Tuning a minibinder against a TonB family protein

The starting design is a 64-residue minibinder with three strands and a helix. Its third strand pairs with a strand of the target, a TonB family protein from Gemmatimonadaceae, while its helix and first two strands make contacts on either side.

Target sequence: MLRDGTALPPARLANAADLAEGTVPRMLNVEPPFRYPTELYARKVQGDVTLRLHVDSTGRVRPESTSVIASSGYAALDSAAVRGAAALRFAPAVRDGRPVGRSIRFPVLFRHPTAPPLPTDTSLKRF

Starting binder: QKYKLKQRIYGKYNGKPFKAEVYEDKETGEIFIPLVYDEDVSEEDVEKVKKLVYNFYEKNLKNR

Co-folded model of the target and the binder:
């Protein structure tokens, strides 16, 4: 069940409690530790950075294990994502009642509120 | 607080759970959507999930 939201088609809904209780680490930051690069924001440049993060059993990101597995095409966005990820804090994944380290895919979408959608955001619309 | 959490989005894609959070900077309006997804997924599936999350945001949150 989604709070305030509806199910995302064609994604299947998951119980929020199930997602919160251990399959993947849960982000704890009160505020996102990412900074939109000022120059790119002014030009309405948008992008996605997909990171691979290792979240250890204490919920901390190991910076030496962080990698950019899909670049936004803009070095400044990629760097902003990497820098922000070092400040992430998680509730760690739990296995058999114990906190464990776990690697995750961590996309960060940088979006400008008045920019048009990226072409890849709208590929479903062509049909 | 510098950011407003507009929405948490939970789902499953190809049997794997994902969670996304939509944050808006209160002063500039800049948007960040960090997303946590399972590592045992293809890049294609990551792209599909990103599109699903963005479409939800655009239809339901961007104009609120």
């Amino acid at each position: 069940m989604l709070r305030d939201g509806t199910a995302l088609p064609p994604a299947r809904l998951a119980n929020a409690a199930d997602l919160a209780e251990g399959t993947v680490p849960r982000m704890l930051n009160v505020e996102p530790p990412f900074r939109y690069p000022t120059e790119l924001y002014a030009r309405k440049v948008q992008g996605d950075v997909t990171l691979r993060l290792h979240v250890d059993s204490t919920g901390r990101v190991r910076p030496e294990s962080t990698s950019v597995i899909a670049s936004s095409g803009y070095a400044a966005l990629d760097s902003a994502a990497v820098r922000g990820a070092a400040a992430l804090r998680f509730a760690p994944a739990v296995r058999d009642g114990r906190p464990v380290g776990r690697s995750i895919r961590f996309p960060v979408l940088f979006r400008h509120p008045t920019a048009p959608p990226l072409p890849t955001d709208t590929s479903l619309k062509r049909f | 607080q510098k950011y407003k959490l507009k929405q948490r989005i939970y789902g499953k894609y190809n049997g794997k759970p994902f969670k996304a959070e939509v944050y808006e900077d209160k002063e500039t309006g800049e948007i960040f959507i960090p997303l946590v997804y399972d590592e045992d997924v293809s890049e294609e599936d990551v792209e599909k999930v990103k599109k699903l999350v963005y479409n939800f945001y655009e239809k339901n949150l961007k104009n609120r």

Binder residues 31, 33, 35 and 37 form backbone hydrogen bonds with the target's Arg111, Leu109, Pro107 and Arg105, respectively. Between them, the binder's Phe32, Pro34 and Val36 rest on a largely hydrophobic surface.

Every structure and binding change here is computed, with nothing measured. Each candidate carries mutations in the binder and is compared with the parent, the best design up to that point.

1. If Tyr3→Ser + Lys12→Phe is introduced, predicted binding weakens sharply. Tyr3 lies against the target's Glu31 and Pro32 in the parent, while Lys12 only grazes target Ala11 and Arg12. The candidate has no reliable pose. Losing the tyrosine ring could matter, though the two mutations cannot be separated.

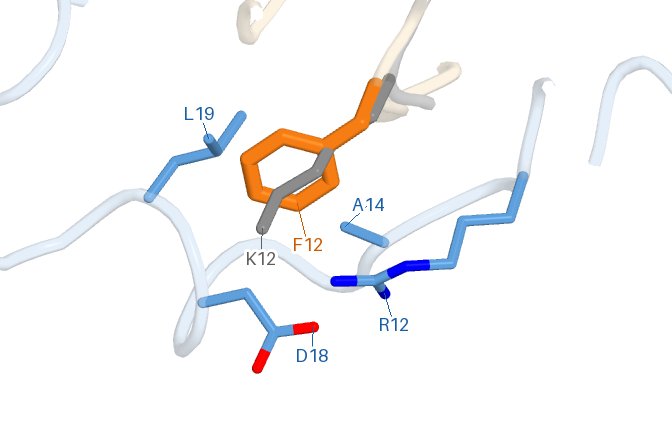
Lys12→Phe near target Arg12, Ala14, Asp18 and Leu19, with the old side chain gray, the new one orange and target residues blue. Each close-up shows one of several predicted models, with close polar atoms joined by dashes; the description keeps to bonds found in a majority of the models.

2. The binder with Gln7→Lys + Val46→Ile is a stronger predicted hit than the parent. Gln7 hardly reaches target Arg3, and lysine finds no lasting partner. On the helix, Ile46 keeps valine's contact with target Arg105 and adds Thr50, so its extra carbon may fill spare room. Elsewhere, binder Glu21 and Pro34 pick up target Met27 and Phe34, respectively, while binder Val41 loses a hydrogen bond to Arg105. Both mutations carry forward.

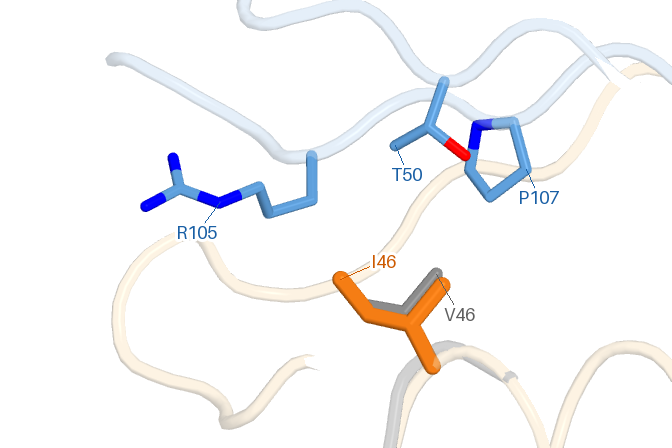
Val46→Ile beside target Thr50, Arg105 and Pro107.

3. With Ile9→Thr + Glu58→Phe, modelled binding drops steeply. Ile9 has no stable target contact in the parent, and Glu58 merely brushes target Pro117. The candidate cannot be placed with confidence, and those sparse contacts do not explain why.

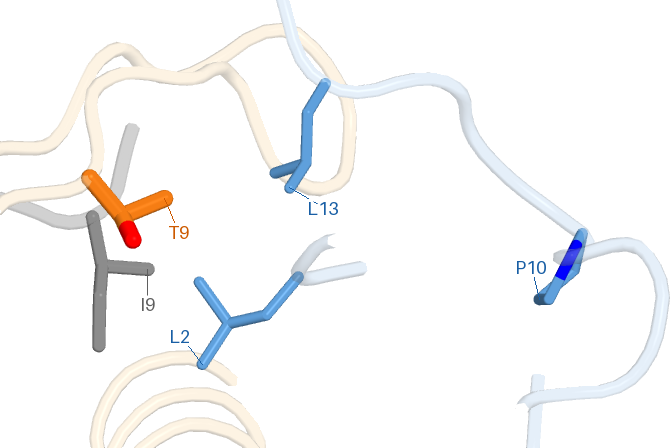
Ile9→Thr with target Leu2, Pro10 and Leu13.

4. Compared with the parent, the binder carrying Arg8→Glu + Pro34→Leu shows a gain in predicted affinity. Position 8 makes no steady contact before or after. Leu34, in the paired strand, retains proline's contacts with target Met27, Phe34 and Phe106 and also reaches Val108. Leucine plausibly fills this hydrophobic patch better and suits a strand better, although it is never tested alone. Binder Lys12 also gains a backbone hydrogen bond to target Arg12 and binder Tyr13 meets target Pro10 and Ala11, while some contacts elsewhere lapse. This becomes the parent.

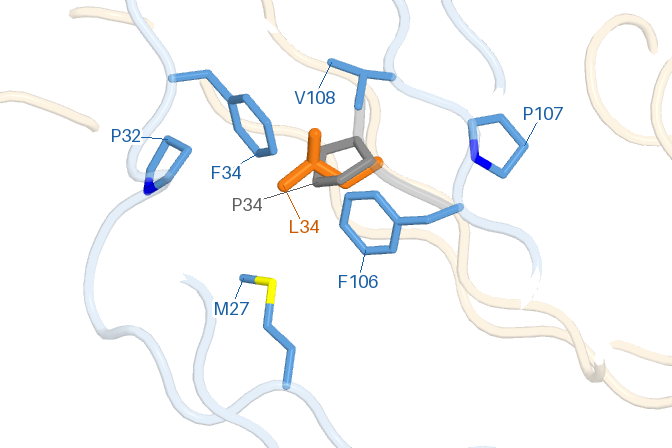
Pro34→Leu among target Met27, Phe34, Phe106 and Val108.

5. The Lys50→Leu + Leu52→Ala variant is predicted to engage the target far less strongly than the parent. Lys50 lies across target Pro107 and Leu109 and forms a salt bridge with Asp48, while Leu52 touches target Pro10. No dependable pose emerges. Leucine cannot supply the salt bridge and alanine offers less packing surface, so either could contribute.

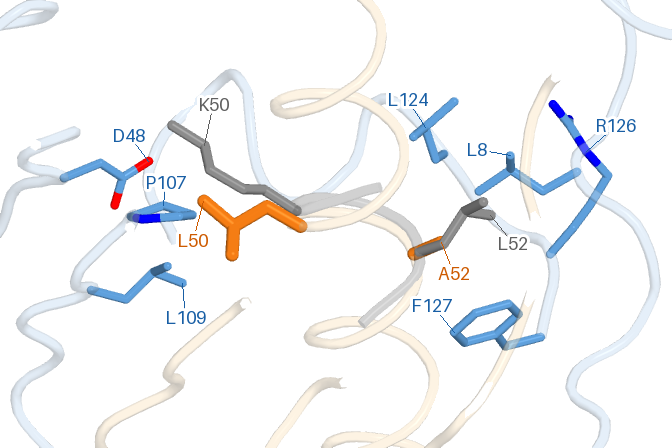
Lys50→Leu + Leu52→Ala with target Leu8, Asp48, Pro107 and Leu109.

6. If Phe18→Leu + Leu34→Val is introduced, binding is expected to weaken greatly. Phe18 only skims target Leu19 and Val24, whereas Leu34 is well embedded in the hydrophobic patch. The pose becomes uncertain. Valine may be too short to span the patch, or the smaller residue at 18 may unsettle the binder's own fold.

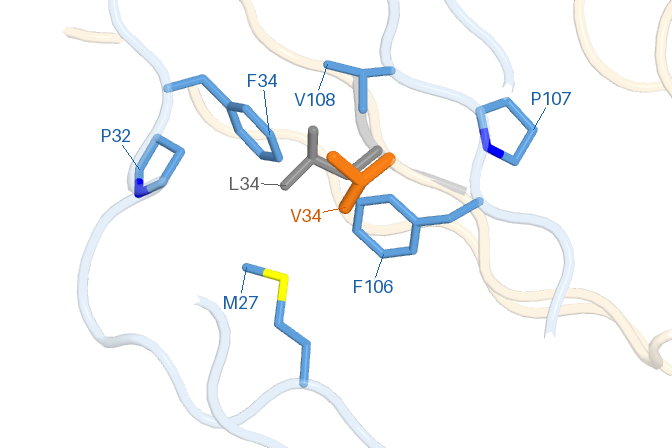
Leu34→Val among target Met27, Phe34, Phe106 and Val108.

7. The binder with Lys51→Gly + Glu58→Leu is a much weaker hit in the prediction. Lys51 rests on target Thr120, but glycine only grazes that residue and nearby Asp121 and Leu124. Leu58 loses glutamate's faint touch on target Pro117. Glycine tends to destabilize helices, which may add to the cost, and a new contact between binder Lys48 and target Phe127 does not compensate.

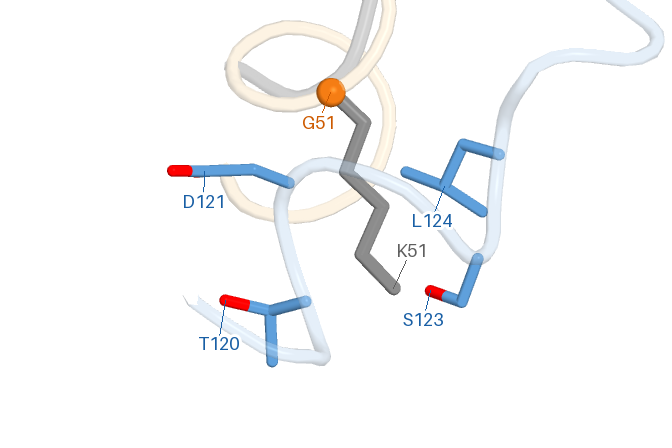
Lys51→Gly near target Thr120, Asp121, Ser123 and Leu124.

8. With Tyr3→Arg + Ile31→Leu, computed binding falls a long way. In this parent, Tyr3 touches target Glu31 and Pro32 and hydrogen-bonds to the backbone of target Phe34; arginine holds none of these. Leu31 preserves isoleucine's backbone bond and packing with target Arg111. The binder's first two residues also release target Glu31, and its first strand pairs with target Arg3 and Gly5 in place of Arg12. The visible damage thus points toward position 3.

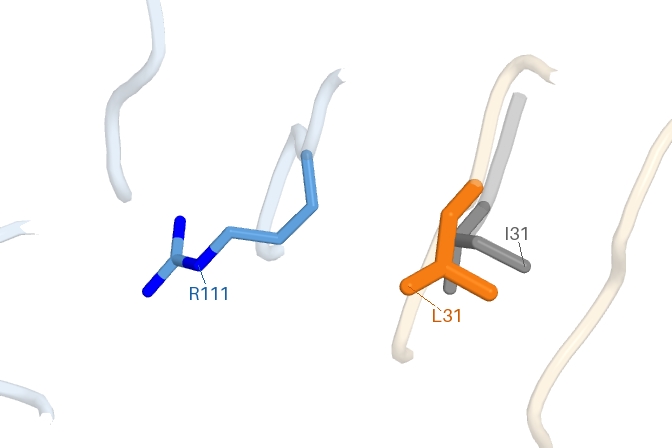
Ile31→Leu beside target Arg111.

9. Relative to the parent, Lys2→Tyr + Ile31→Asp brings a large loss of predicted affinity. Lys2 makes a backbone hydrogen bond to target Glu31, which tyrosine scarcely touches. Asp31 keeps the contacts with target Arg111, but binder Gln1 and Thr28 lose their packing on target Glu31 and Tyr41, respectively. Aspartate is a poor strand former, which might offset any attraction to the arginine.

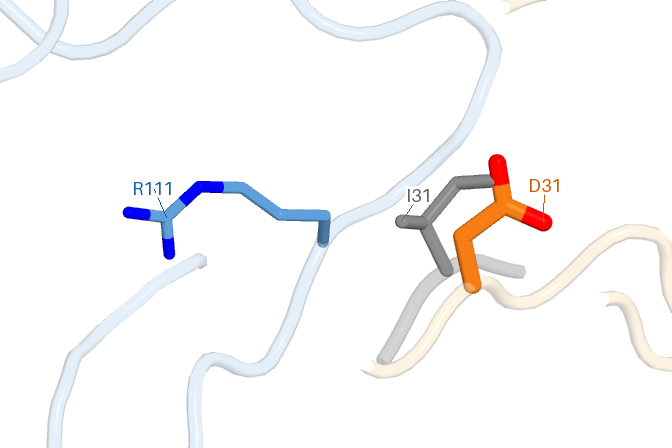
Ile31→Asp beside target Arg111.

10. The Lys2→Arg + Gly11→Trp variant engages the target far more weakly in the model, with no trustworthy pose. In the parent, Lys2 bonds to target Glu31, and Gly11 sits just within reach of target Arg12, Leu13, Ala14 and Leu19. Tryptophan may be too bulky there, but the arginine could share the blame.

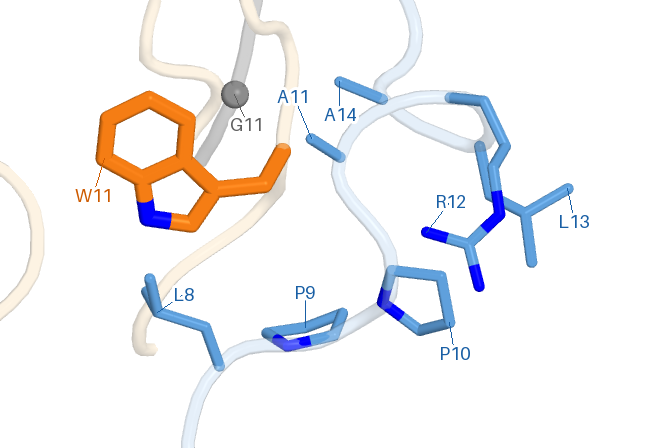
Gly11→Trp alongside target residues Leu8 through Ala14.

11. If Gln1→Tyr + Lys50→Glu is introduced, predicted binding weakens severely. Gln1 touches target Glu31 in the parent, and Lys50 pairs with target Asp48. The candidate has no convincing pose, but glutamate would put a negative charge by Asp48, which already has binder Glu47 close by. Together with candidate 5, this suggests that the positive charge matters.

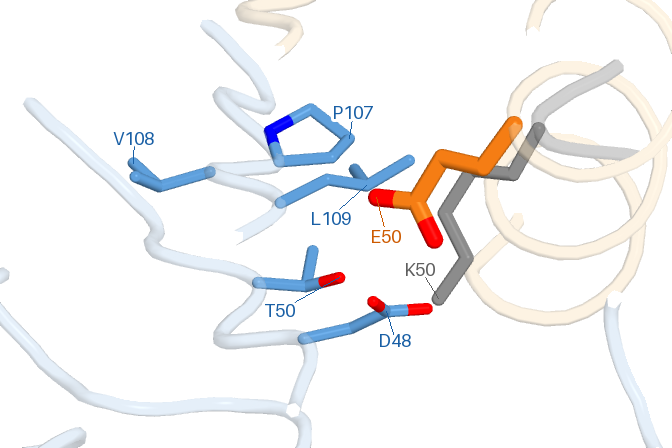
Lys50→Glu laid onto the parent's pose, with target Asp48, Thr50, Pro107 and Leu109.

12. The binder with Phe18→Ser + Leu34→Phe is a far weaker predicted hit, and its placement is unresolved. Serine removes a ring that lightly touches target Leu19 and Val24. Phenylalanine at 34 could crowd the space leucine occupies by target Phe34 and Phe106. As in candidate 6, positions 18 and 34 change together, so neither can be singled out.

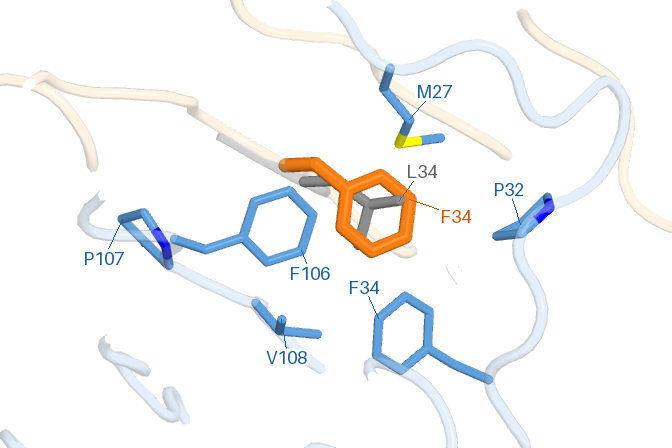
Leu34→Phe among target Met27, Phe34, Phe106 and Val108.

13. With Lys2→Arg + Phe18→Met, binding drops heavily, according to the model. Arg2 loses the backbone bond to target Glu31, and Met18 meets target Leu2 in place of Leu19 and Val24. The first strand switches partners as in candidate 8, and binder Tyr3 loses its hydrogen bond. Leu34 is unchanged here, which strengthens the suspicion that Phe18 matters in its own right, though Arg2 clouds the comparison.

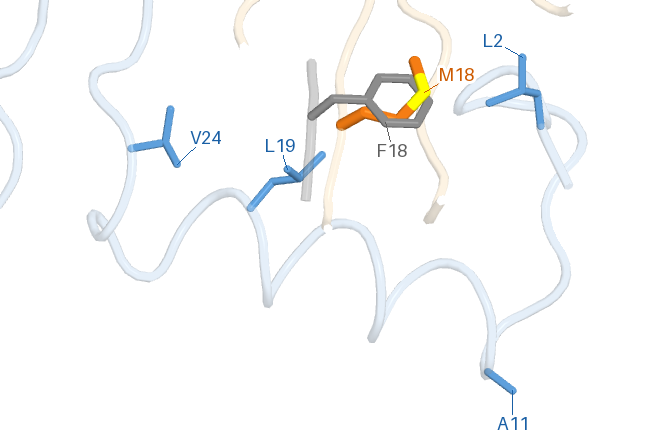
Phe18→Met with target Leu2, Ala11, Leu19 and Val24.

14. Next to the parent, the binder carrying Phe32→Arg + Leu34→Ala shows a major loss of computed affinity. Phe32 nestles among target Phe34, Arg35, Tyr36 and Phe110, with Leu34 covering the adjoining patch. No credible pose remains. Putting a charge into an aromatic site while trimming its neighbor probably strips away the hydrophobic center of the interface.

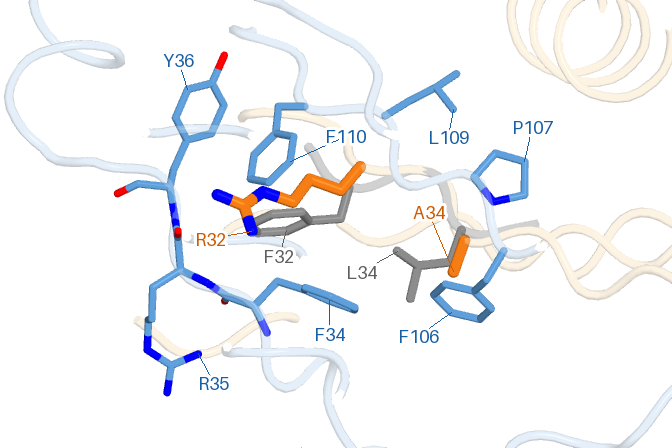
Phe32→Arg + Leu34→Ala laid onto the parent's pose, with target Phe34, Tyr36, Phe106 and Phe110.

15. The Tyr3→Phe + Pro17→Val variant is predicted to engage the target less strongly than the parent. Phe3 still lies on target Glu31 and Pro32 but lacks the hydroxyl to bond with the backbone of target Phe34. Val17 keeps proline's contacts with target Leu19 and Val24. The retained ring may explain why the loss is milder than with serine or arginine at 3, although the accompanying mutations differ.

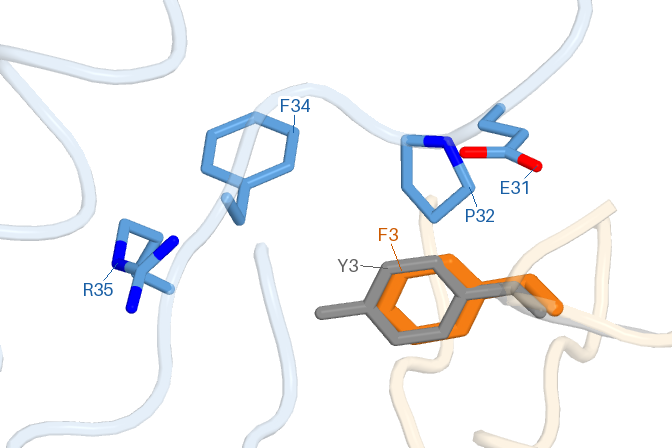
Tyr3→Phe near target Glu31, Pro32, Phe34 and Arg35.

16. If Tyr37→Leu + Asp38→Glu is introduced, predicted binding improves. Leu37 keeps the backbone bond to target Arg105, while its side chain moves from that arginine to Pro107. Position 38 trades a salt bridge with target Arg102 for packing on Val24. Binder Val36 regains a contact with target Ile104, and binder Glu39 gives up hydrogen bonds to Ser103. Better nonpolar packing may outweigh the lost polar contacts, and both mutations are kept.

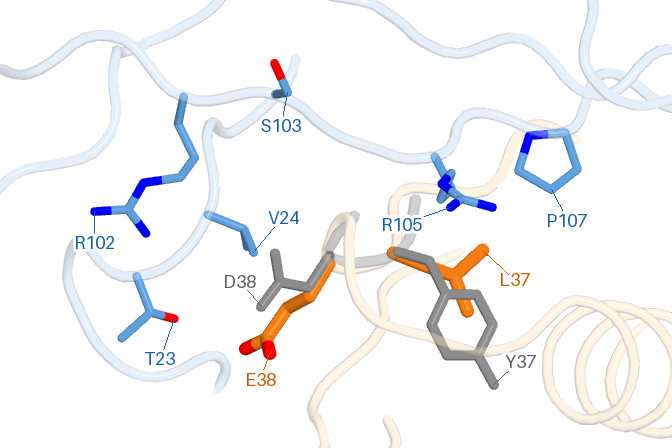
Tyr37→Leu + Asp38→Glu with target Val24, Arg102, Arg105 and Pro107.

Candidate 16 is the best design overall, with a confidently modelled interface and far better predicted binding than the start. It carries Gln7→Lys + Arg8→Glu + Pro34→Leu + Tyr37→Leu + Asp38→Glu + Val46→Ile.

Final binder: QKYKLKKEIYGKYNGKPFKAEVYEDKETGEIFILLVLEEDVSEEDIEKVKKLVYNFYEKNLKNR

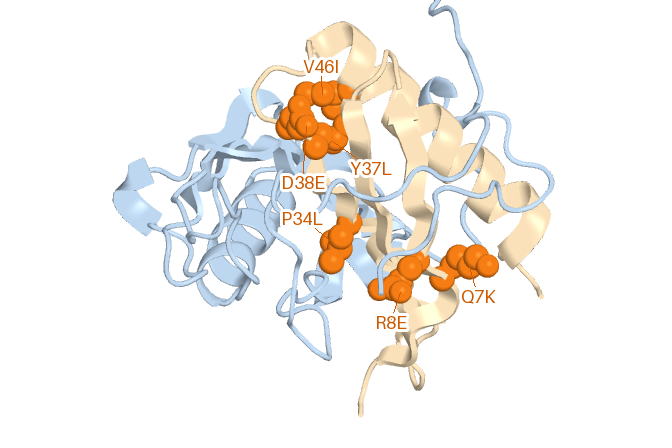
The final complex, with the target pale blue, the binder pale orange and side chains that differ from the start as orange spheres.

For this target, the predictions favor a binder strand at positions 31 to 37 that pairs with the target from Arg111 to Arg105 and presents hydrophobic side chains. That means an aromatic at 32 by target Tyr36 and Phe110, leucine at 34 reaching Val108, valine at 36 by Ile104, and leucine at 37 on Pro107, followed by glutamate at 38. On the helix, they favor isoleucine at 46 against target Arg105 and lysine at 50 opposite Asp48. Near the binder's N-terminus, they prefer tyrosine at 3 over target Pro32.

The predictions argue against charge at 32, resizing Leu34, removing the positive charge at 50, bulk at 11, glycine at 51, and replacing Lys2 or Phe18. Because all mutations come in pairs, each of these preferences is an inference about its position.